The target is a GatB/YqeY domain-containing protein from Gammaproteobacteria.

Target sequence: MRMLLLLLPILIPPPLPAAFHACPTPHLGRSTQHVLAPRPPLKPTLRSHRMPLKQQLTDDMKAAMKSGDKHSLGVIRLINAAIKQKEVDERIELDDAAVIAVLDKMVKQRKDSVTQFEAAAREDLAQIEREEIVVIERYLPAKMGEAEIVAAIQTAMTETGASSPADIGKLMGALKPKLAGQADMGVLSTLVKQHLAG

Starting nanobody, numbered sequentially along the chain: QVQLVESGGGLVQAGGTLKLSCAASGSILGIYNMAWYRQAPGKQRELVASISYSGYTYYADSVKGRFTISKDNAENTLYLRMNSLKPEDTAVYYCKAARRLIGRIPDYWGQGTQVTVSS

Predicted starting complex, target first:
Amino acid sequence: MRMLLLLLPILIPPPLPAAFHACPTPHLGRSTQHVLAPRPPLKPTLRSHRMPLKQQLTDDMKAAMKSGDKHSLGVIRLINAAIKQKEVDERIELDDAAVIAVLDKMVKQRKDSVTQFEAAAREDLAQIEREEIVVIERYLPAKMGEAEIVAAIQTAMTETGASSPADIGKLMGALKPKLAGQADMGVLSTLVKQHLAG
Amino acid sequence: QVQLVESGGGLVQAGGTLKLSCAASGSILGIYNMAWYRQAPGKQRELVASISYSGYTYYADSVKGRFTISKDNAENTLYLRMNSLKPEDTAVYYCKAARRLIGRIPDYWGQGTQVTVSS
């Protein structure tokens, strides 16, 4: 009597699923155009690739024309007209600080208009002014609000161990490098004194 | 450096609602100008809505009255609530952060989230 054979089952592992390609992150072409810019430098700057604000406004006007962004284009034209008028009236070229002063005035005027249109129940006109402020503020250095300054103070108090008025110098020394150009230093000093007095 | 991560995209029927979120690395929404852009296949990327660092808003005409941009600085999150969606709103939606620094305005972009509106 002969007996045998069992067939062995063979498991073949399934093929791995194909990975989906992630789409590359698109970006504005302005961020890539300055690789290996021509040398030598045209003016003393701390970094290559810095642009004066007037140049940034010109480049953004051209980009808005190409993309059909009529809103940004209209407001940038208003900005450039205000700059040019001041340059002609005073017979100078504005530097970045003077351009920022023009922009600050333009924002202040529009904020005043928003208040007046709101008081007149003209929300349609107030919104037009607000939409112009959005564009102008692209070119202004952002200022930290009081809540952000308080949060930064509280974090720095924890990090430095500052807890009393004797620690003002230590706390300000830690905060100034982090917040320079972002916070009003008078507001910062006042809030620091208040937090250390408690 | 700033990292931005969008979420909340998906498939929705025309007339529907979606809420997009953009989570930011670090406490930046009080000092960066934020925006939503979109790009449909074969089209240029276009601005949908923006909110300045001080909170002023802008909407493209095609979305005005239907979309709402907002931010929560405490949560470091930018939002886009999209109501009354149309098939024309189908696109990849991108979060953007920009801030003026001395002599330049660096931009940061998220990876995008797909929104598809079926008819």

All structures and mutation effects described here are computed predictions, not measurements.

## Design 1: I31K and D107T

The binder's I31, in CDR1, rests against target M144, while D107 in CDR3 has no steady partner. Do I31K and D107T improve predicted recognition?

Result: Yes, predicted recognition improves, and both mutations carry forward. The pose shifts, and K31 meets target A142 and forms a salt bridge with E148. T107 makes no steady contact. The charge pair may help, but neither mutation is tested alone here.

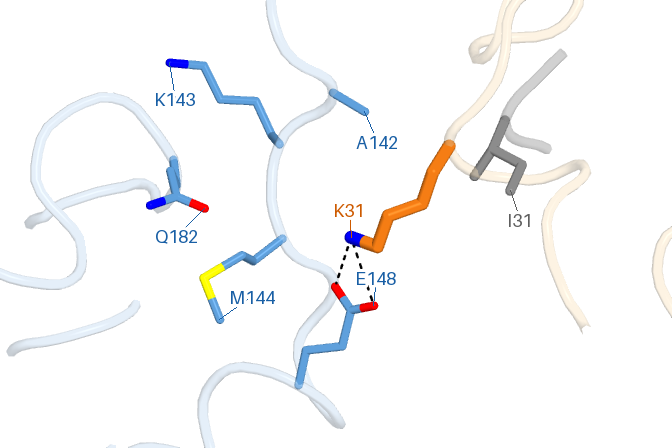
I31K near target A142, M144 and E148, with the old side chain gray, the new one orange and target residues blue. Each close-up shows one of several predicted models, with close polar atoms joined by dashes; the discussion ignores those that don't recur across predictions.

## Design 2: Y56G

In CDR2, the binder's Y56 lies against target K111, R130 and I133. Does Y56G affect predicted binding?

Result: It seems to: modelled binding weakens sharply, so Y56 stays. The variant cannot be placed reliably on the target. Glycine probably removes a ring that covers these helical side chains, and may loosen the loop too.

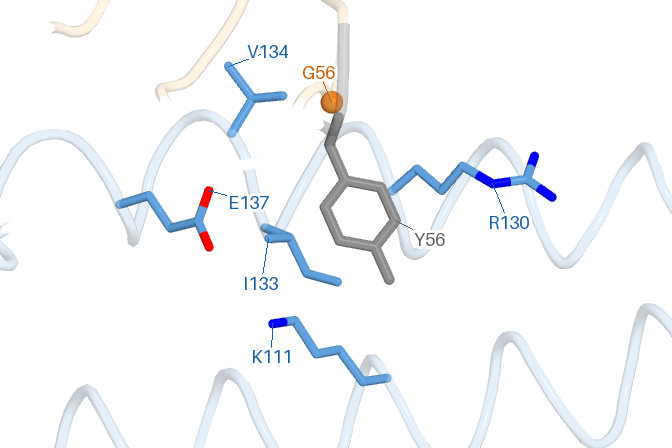
Y56G beside target K111, R130 and I133.

## Design 3: Y58V

The binder's Y58, also in CDR2, contacts target H71, E131 and V134. How does Y58V fare against the best design so far?

Result: It fares worse in the prediction and is dropped. Valine reaches the same residues, but the pose shifts and binder K64 loses its salt bridge to target E131. Tyrosine's larger ring may hold this patch at a better spacing.

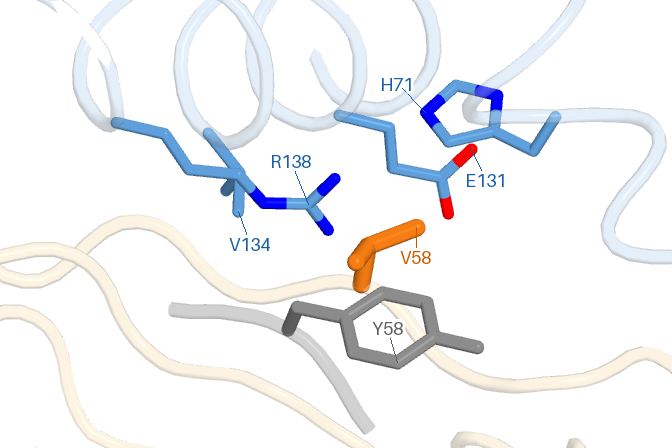
Y58V beside target H71, E131 and V134.

## Design 4: Y56W and Y58K

Binder Y56 covers target K111, R130 and I133, and binder Y58 covers H71, E131 and V134. Should Y56W and Y58K go into affinity maturation?

Result: No; they seem to undermine predicted binding. W56 adds target V114, while K58 adds V135 but sits close to the target's positive R138. The pose shifts, and binder R100 loses a salt bridge to target D96. Charge repulsion is a plausible cause, though tryptophan's bulk could contribute.

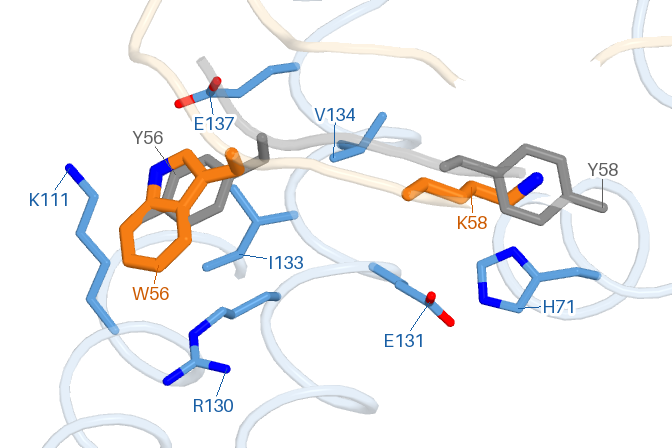
Y56W and Y58K among target H71, K111, R130, E131 and V134.

## Design 5: S52P and Y59R

In CDR2, S52 hydrogen-bonds to target E137, and Y59 only grazes target E131. Do S52P and Y59R improve predicted recognition?

Result: No, predicted recognition worsens greatly, and both are discarded. No reliable pose emerges. Proline cannot replace serine's hydrogen bond and may distort the loop, although the arginine's share is unknown.

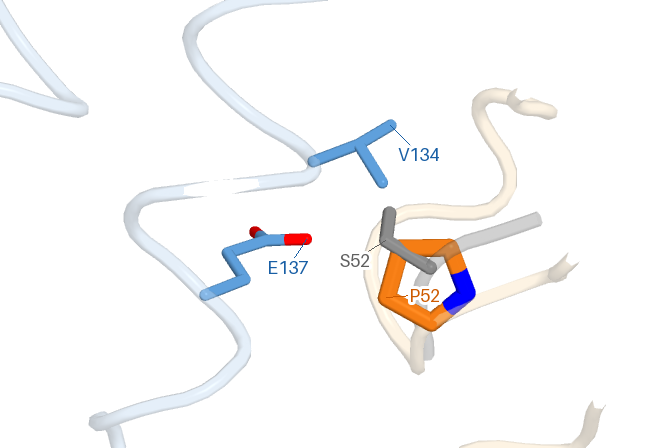
S52P beside target V134 and E137.

## Design 6: P106T

The binder's P106, in CDR3, makes no lasting contact with the target. Does P106T affect predicted binding?

Result: It seems to: modelled binding improves, and T106 is kept. In a shifted pose, it hydrogen-bonds to target S48. Binder R104 gains a bond to the S48 backbone, and binder R100 gains bonds to target Q56 and the M51 backbone. Removing proline's constraint probably lets the loop settle along the target strand, which may matter more than threonine's hydroxyl.

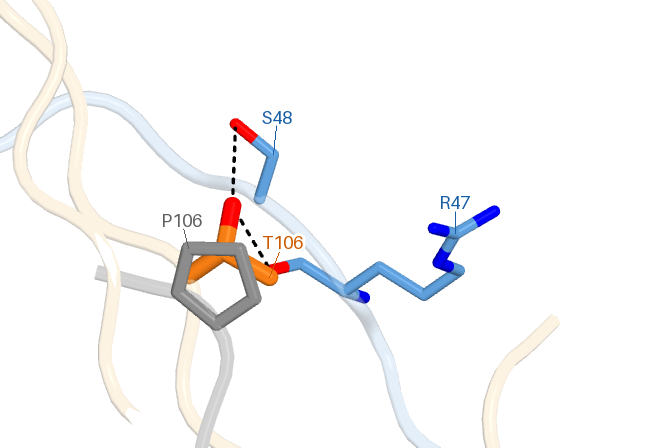
P106T beside target R47 and S48.

## Design 7: S54V and Y58W

In CDR2, S54 hydrogen-bonds to target E137, while Y58 sits against target H71, E131 and V134. How does the S54V and Y58W variant fare?

Result: It fares far worse in the prediction and is set aside. The binder docks differently, with V54 on target E131 and W58 on target E123. Losing the hydroxyl, enlarging the ring, or both may destabilize the earlier arrangement.

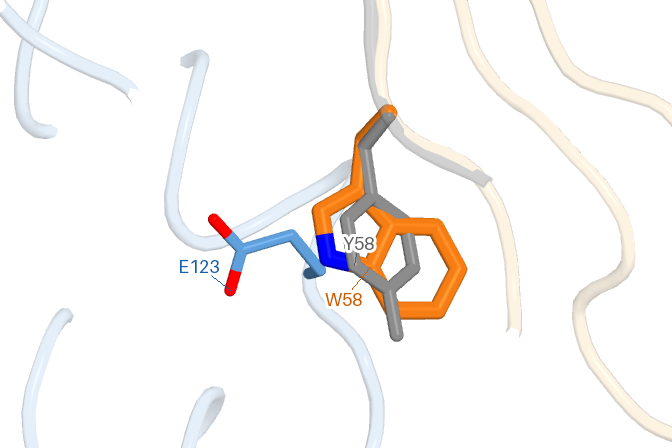
Y58W near target E123, with the old binder laid onto the new pose.

## Design 8: I105P and T106Y

In CDR3, I105 pairs backbones with target H49 and touches M51 and Q56; binder T106 bonds to target S48. Should I105P and T106Y go into affinity maturation?

Result: Optional; predicted binding seems unaffected, and neither is adopted. P105 retains target M51 and Q56 but loses the backbone bond, and Y106 leans on target R47. As the pose shifts, binder R104 loses its bond to the target's S48 backbone, while the backbone of binder T57 gains one to target Q127. These changes may offset each other.

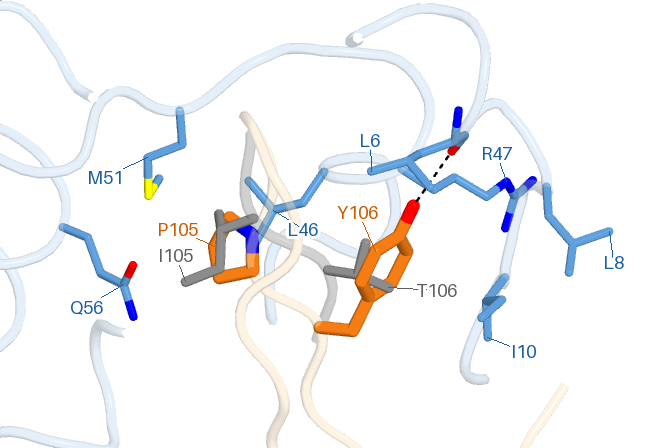
I105P and T106Y near target R47, M51 and Q56.

## Design 9: K31I and I102P

Binder K31 pairs with target E148, and I102 in CDR3 brushes target I100 and P141. Do K31I and I102P improve predicted recognition?

Result: No; predicted recognition is about the same, so K31 and I102 stay. The pose shifts, I31 contacts target A142, M144 and E148, and P102 remains peripheral. Binder R99 gains a hydrogen bond to target Q182, while binder Y53 leaves target P141. The salt bridge at position 31 appears replaceable here.

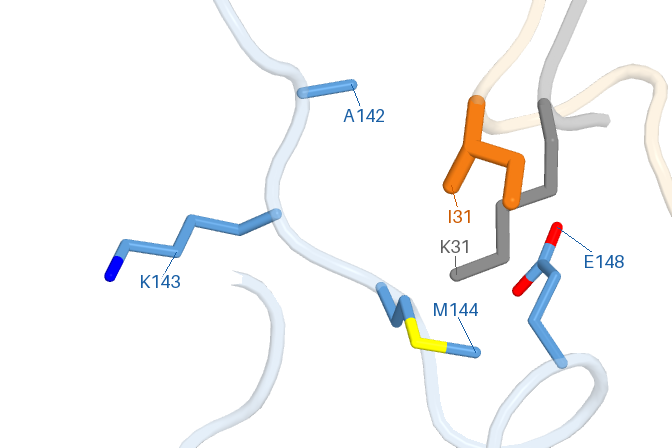
K31I beside target A142, M144 and E148.

## Design 10: Y32Q and T106L

Y32 in CDR1 has no regular target partner, whereas binder T106 hydrogen-bonds to target S48. Do Y32Q and T106L affect predicted binding?

Result: They don't appear to in the model, and neither is kept. Q32 stays unengaged, and L106 lies against target L46 and S48 in a shifted pose. This suggests that nonpolar contact can stand in for threonine's hydrogen bond.

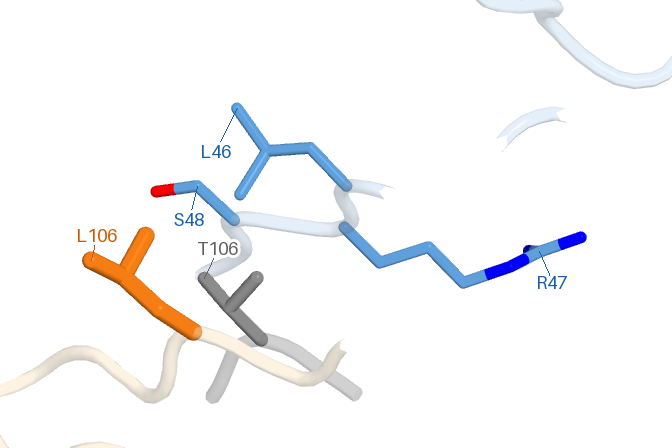
T106L beside target L46, R47 and S48.

## Design 11: A98V and R104G

In CDR3, A98 has no steady target contact, while R104 hydrogen-bonds to target S48 and rests against H49. How does the A98V and R104G variant fare?

Result: It fares worse in the prediction and is dropped. V98 still lacks a partner, and G104 merely skims target H49, R50 and M51. The pose shifts, and binder T106 no longer nestles against target S48. Losing arginine's grip on the strand is the likelier cause, though V98 could act indirectly.

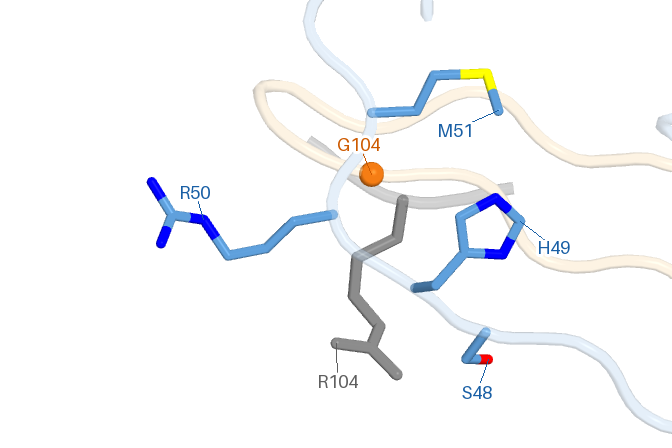
R104G beside target S48, H49, R50 and M51.

## Design 12: S52K and Y53R

Binder S52 bonds to target E137. Its CDR2 neighbor Y53 covers target E137, P141 and A142 and bonds to the P141 backbone. Should S52K and Y53R go into affinity maturation?

Result: No; they seem to undermine predicted binding severely, leaving no dependable pose. Positive charges might look attractive beside a glutamate, but these long side chains probably cannot reproduce the close fit of serine and a flat ring.

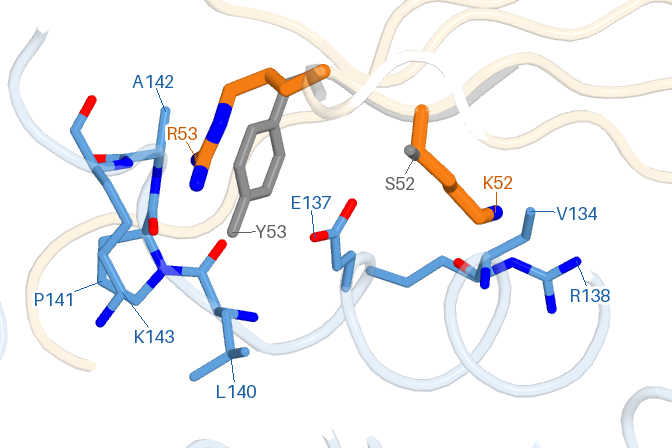
S52K and Y53R near target E137, P141 and A142, with the variant laid onto the earlier design's pose.

## Design 13: N33S and Y53W

N33 in CDR1 hydrogen-bonds to the backbone of target E137, and binder Y53 lies across target E137, P141 and A142. Do N33S and Y53W improve predicted recognition?

Result: No, predicted recognition worsens, and neither is retained. The binder takes a different pose, with S33 on target I128 and W53 hydrogen-bonding to target H71 and E131. The shorter side chain, the bulkier ring, or both may spoil the fit around target E137.

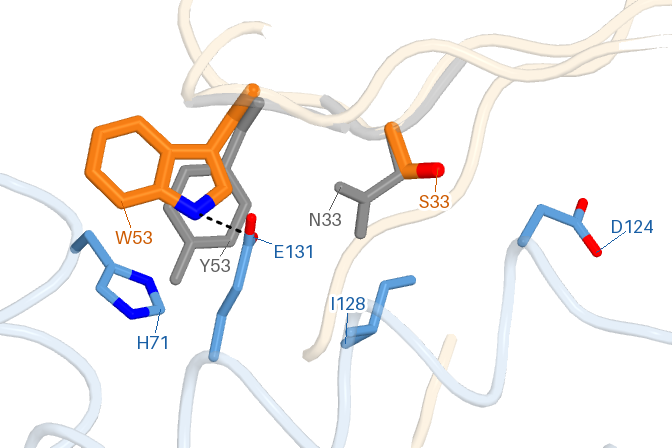
N33S and Y53W near target H71, I128 and E131, with the old binder laid onto the new pose.

## Design 14: Y53F and R100P

Binder Y53 bonds to the backbone of target P141. In CDR3, R100 forms a salt bridge with target D96, bonds to M51 and Q56, and touches L53, Y139, L140 and P141. Do Y53F and R100P affect predicted binding?

Result: They seem to: modelled binding weakens greatly, and both are rejected. F53 keeps target E137 and A142 but loses P141, and P100 meets only target R138, Y139 and L140. The pose shifts, and binder R104 and I105 lose their bonds to the target strand's backbone. Removing R100's network probably matters most, though the mutations are not separated.

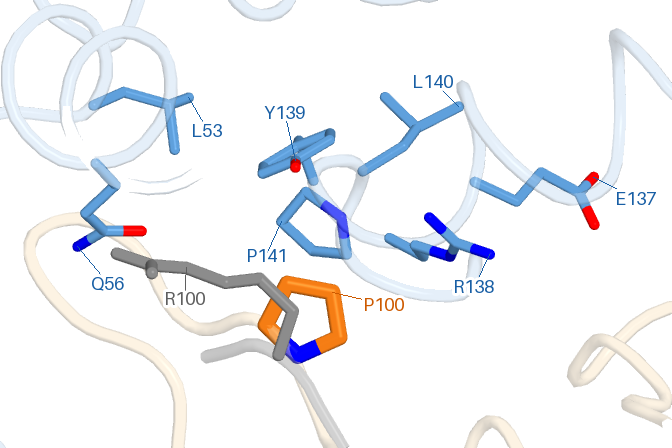
R100P among target L53, Q56, Y139, L140 and P141.

## Design 15: S50E and Y59K

In CDR2, S50 only just reaches target V134 and R138, and Y59 has no steady contact. How does the S50E and Y59K variant fare?

Result: It fares better in the prediction and becomes the best design so far. E50 settles against target V134 and forms a salt bridge with R138, while K59 grazes target E131. Binder T57 gains a backbone bond to target Q127. Pairing with R138 is the most evident explanation, but K59 may contribute.

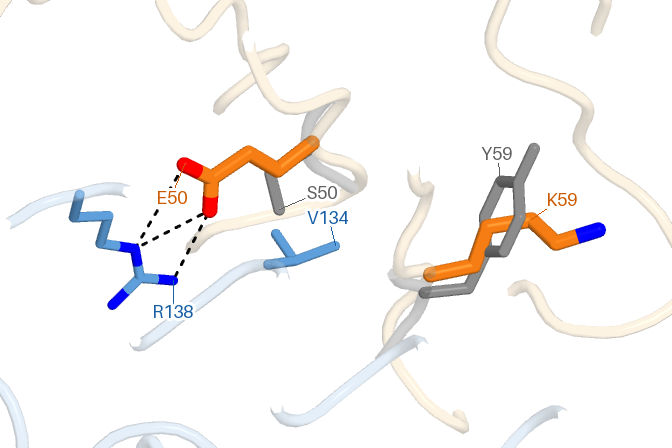
S50E and Y59K with target V134 and R138.

## Design 16: I105P and T106V

Binder I105 pairs backbones with target H49 and touches M51 and Q56, while binder T106 contacts target R47 and bonds to S48. Should I105P and T106V go into affinity maturation?

Result: Optional; predicted binding seems unaffected, and they are left out. P105 keeps only target M51 and Q56, and V106 has no steady partner. The shifted pose also trims contacts from binder E50, R100 and R104. The contacts don't explain why these losses cost so little.

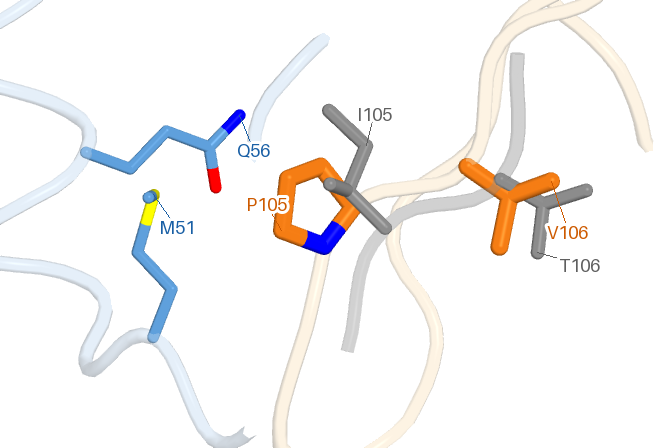
I105P and T106V near target M51 and Q56, with the old binder laid onto the new pose.

## What the predictions favor

The overall best is design 15, which carries I31K, S50E, Y59K, P106T and D107T and is predicted to bind far better than the starting nanobody.

Final sequence: QVQLVESGGGLVQAGGTLKLSCAASGSILGKYNMAWYRQAPGKQRELVAEISYSGYTYKADSVKGRFTISKDNAENTLYLRMNSLKPEDTAVYYCKAARRLIGRITTYWGQGTQVTVSS

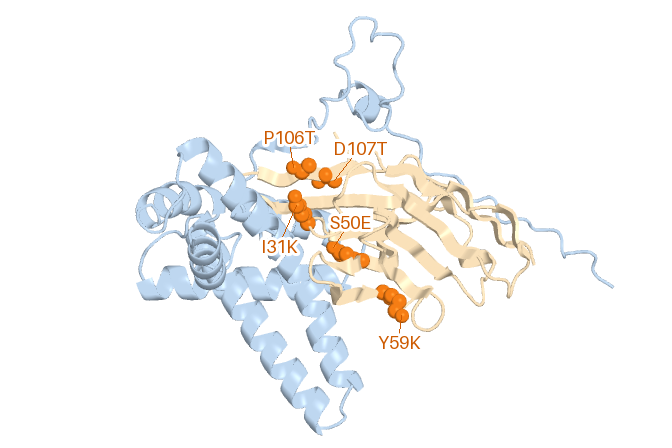
The final complex, with the target pale blue, the binder pale orange and side chains that differ from the start as orange spheres.

The predictions favor a CDR2 that fits the target's helical surface closely. Small hydroxyl side chains at binder positions 52 and 54 hydrogen-bond to target E137, and tyrosines at binder positions 53, 56 and 58 cover the surrounding surface. Single mutations support Y56 and Y58 directly, while the evidence for the others comes from pairs. Complementary charges flank this patch, with binder E50 facing target R138 and binder K64 facing target E131.

In CDR3, the predictions favor arginine at 100 to reach target D96, Q56 and M51, arginine at 104 to hold the target strand, and something other than proline at 106. Threonine helps there, and tyrosine, leucine and valine are tolerated in paired mutations. Proline appears acceptable at binder positions 102 and 105, as does either lysine or isoleucine at 31.

The changes to avoid, according to the predictions, are shrinking the binder's Y56 or Y58 and, on the evidence of pairs, swapping its contact tyrosines for tryptophan, replacing S52, S54, R100 or R104, or putting positive charge beside target R138.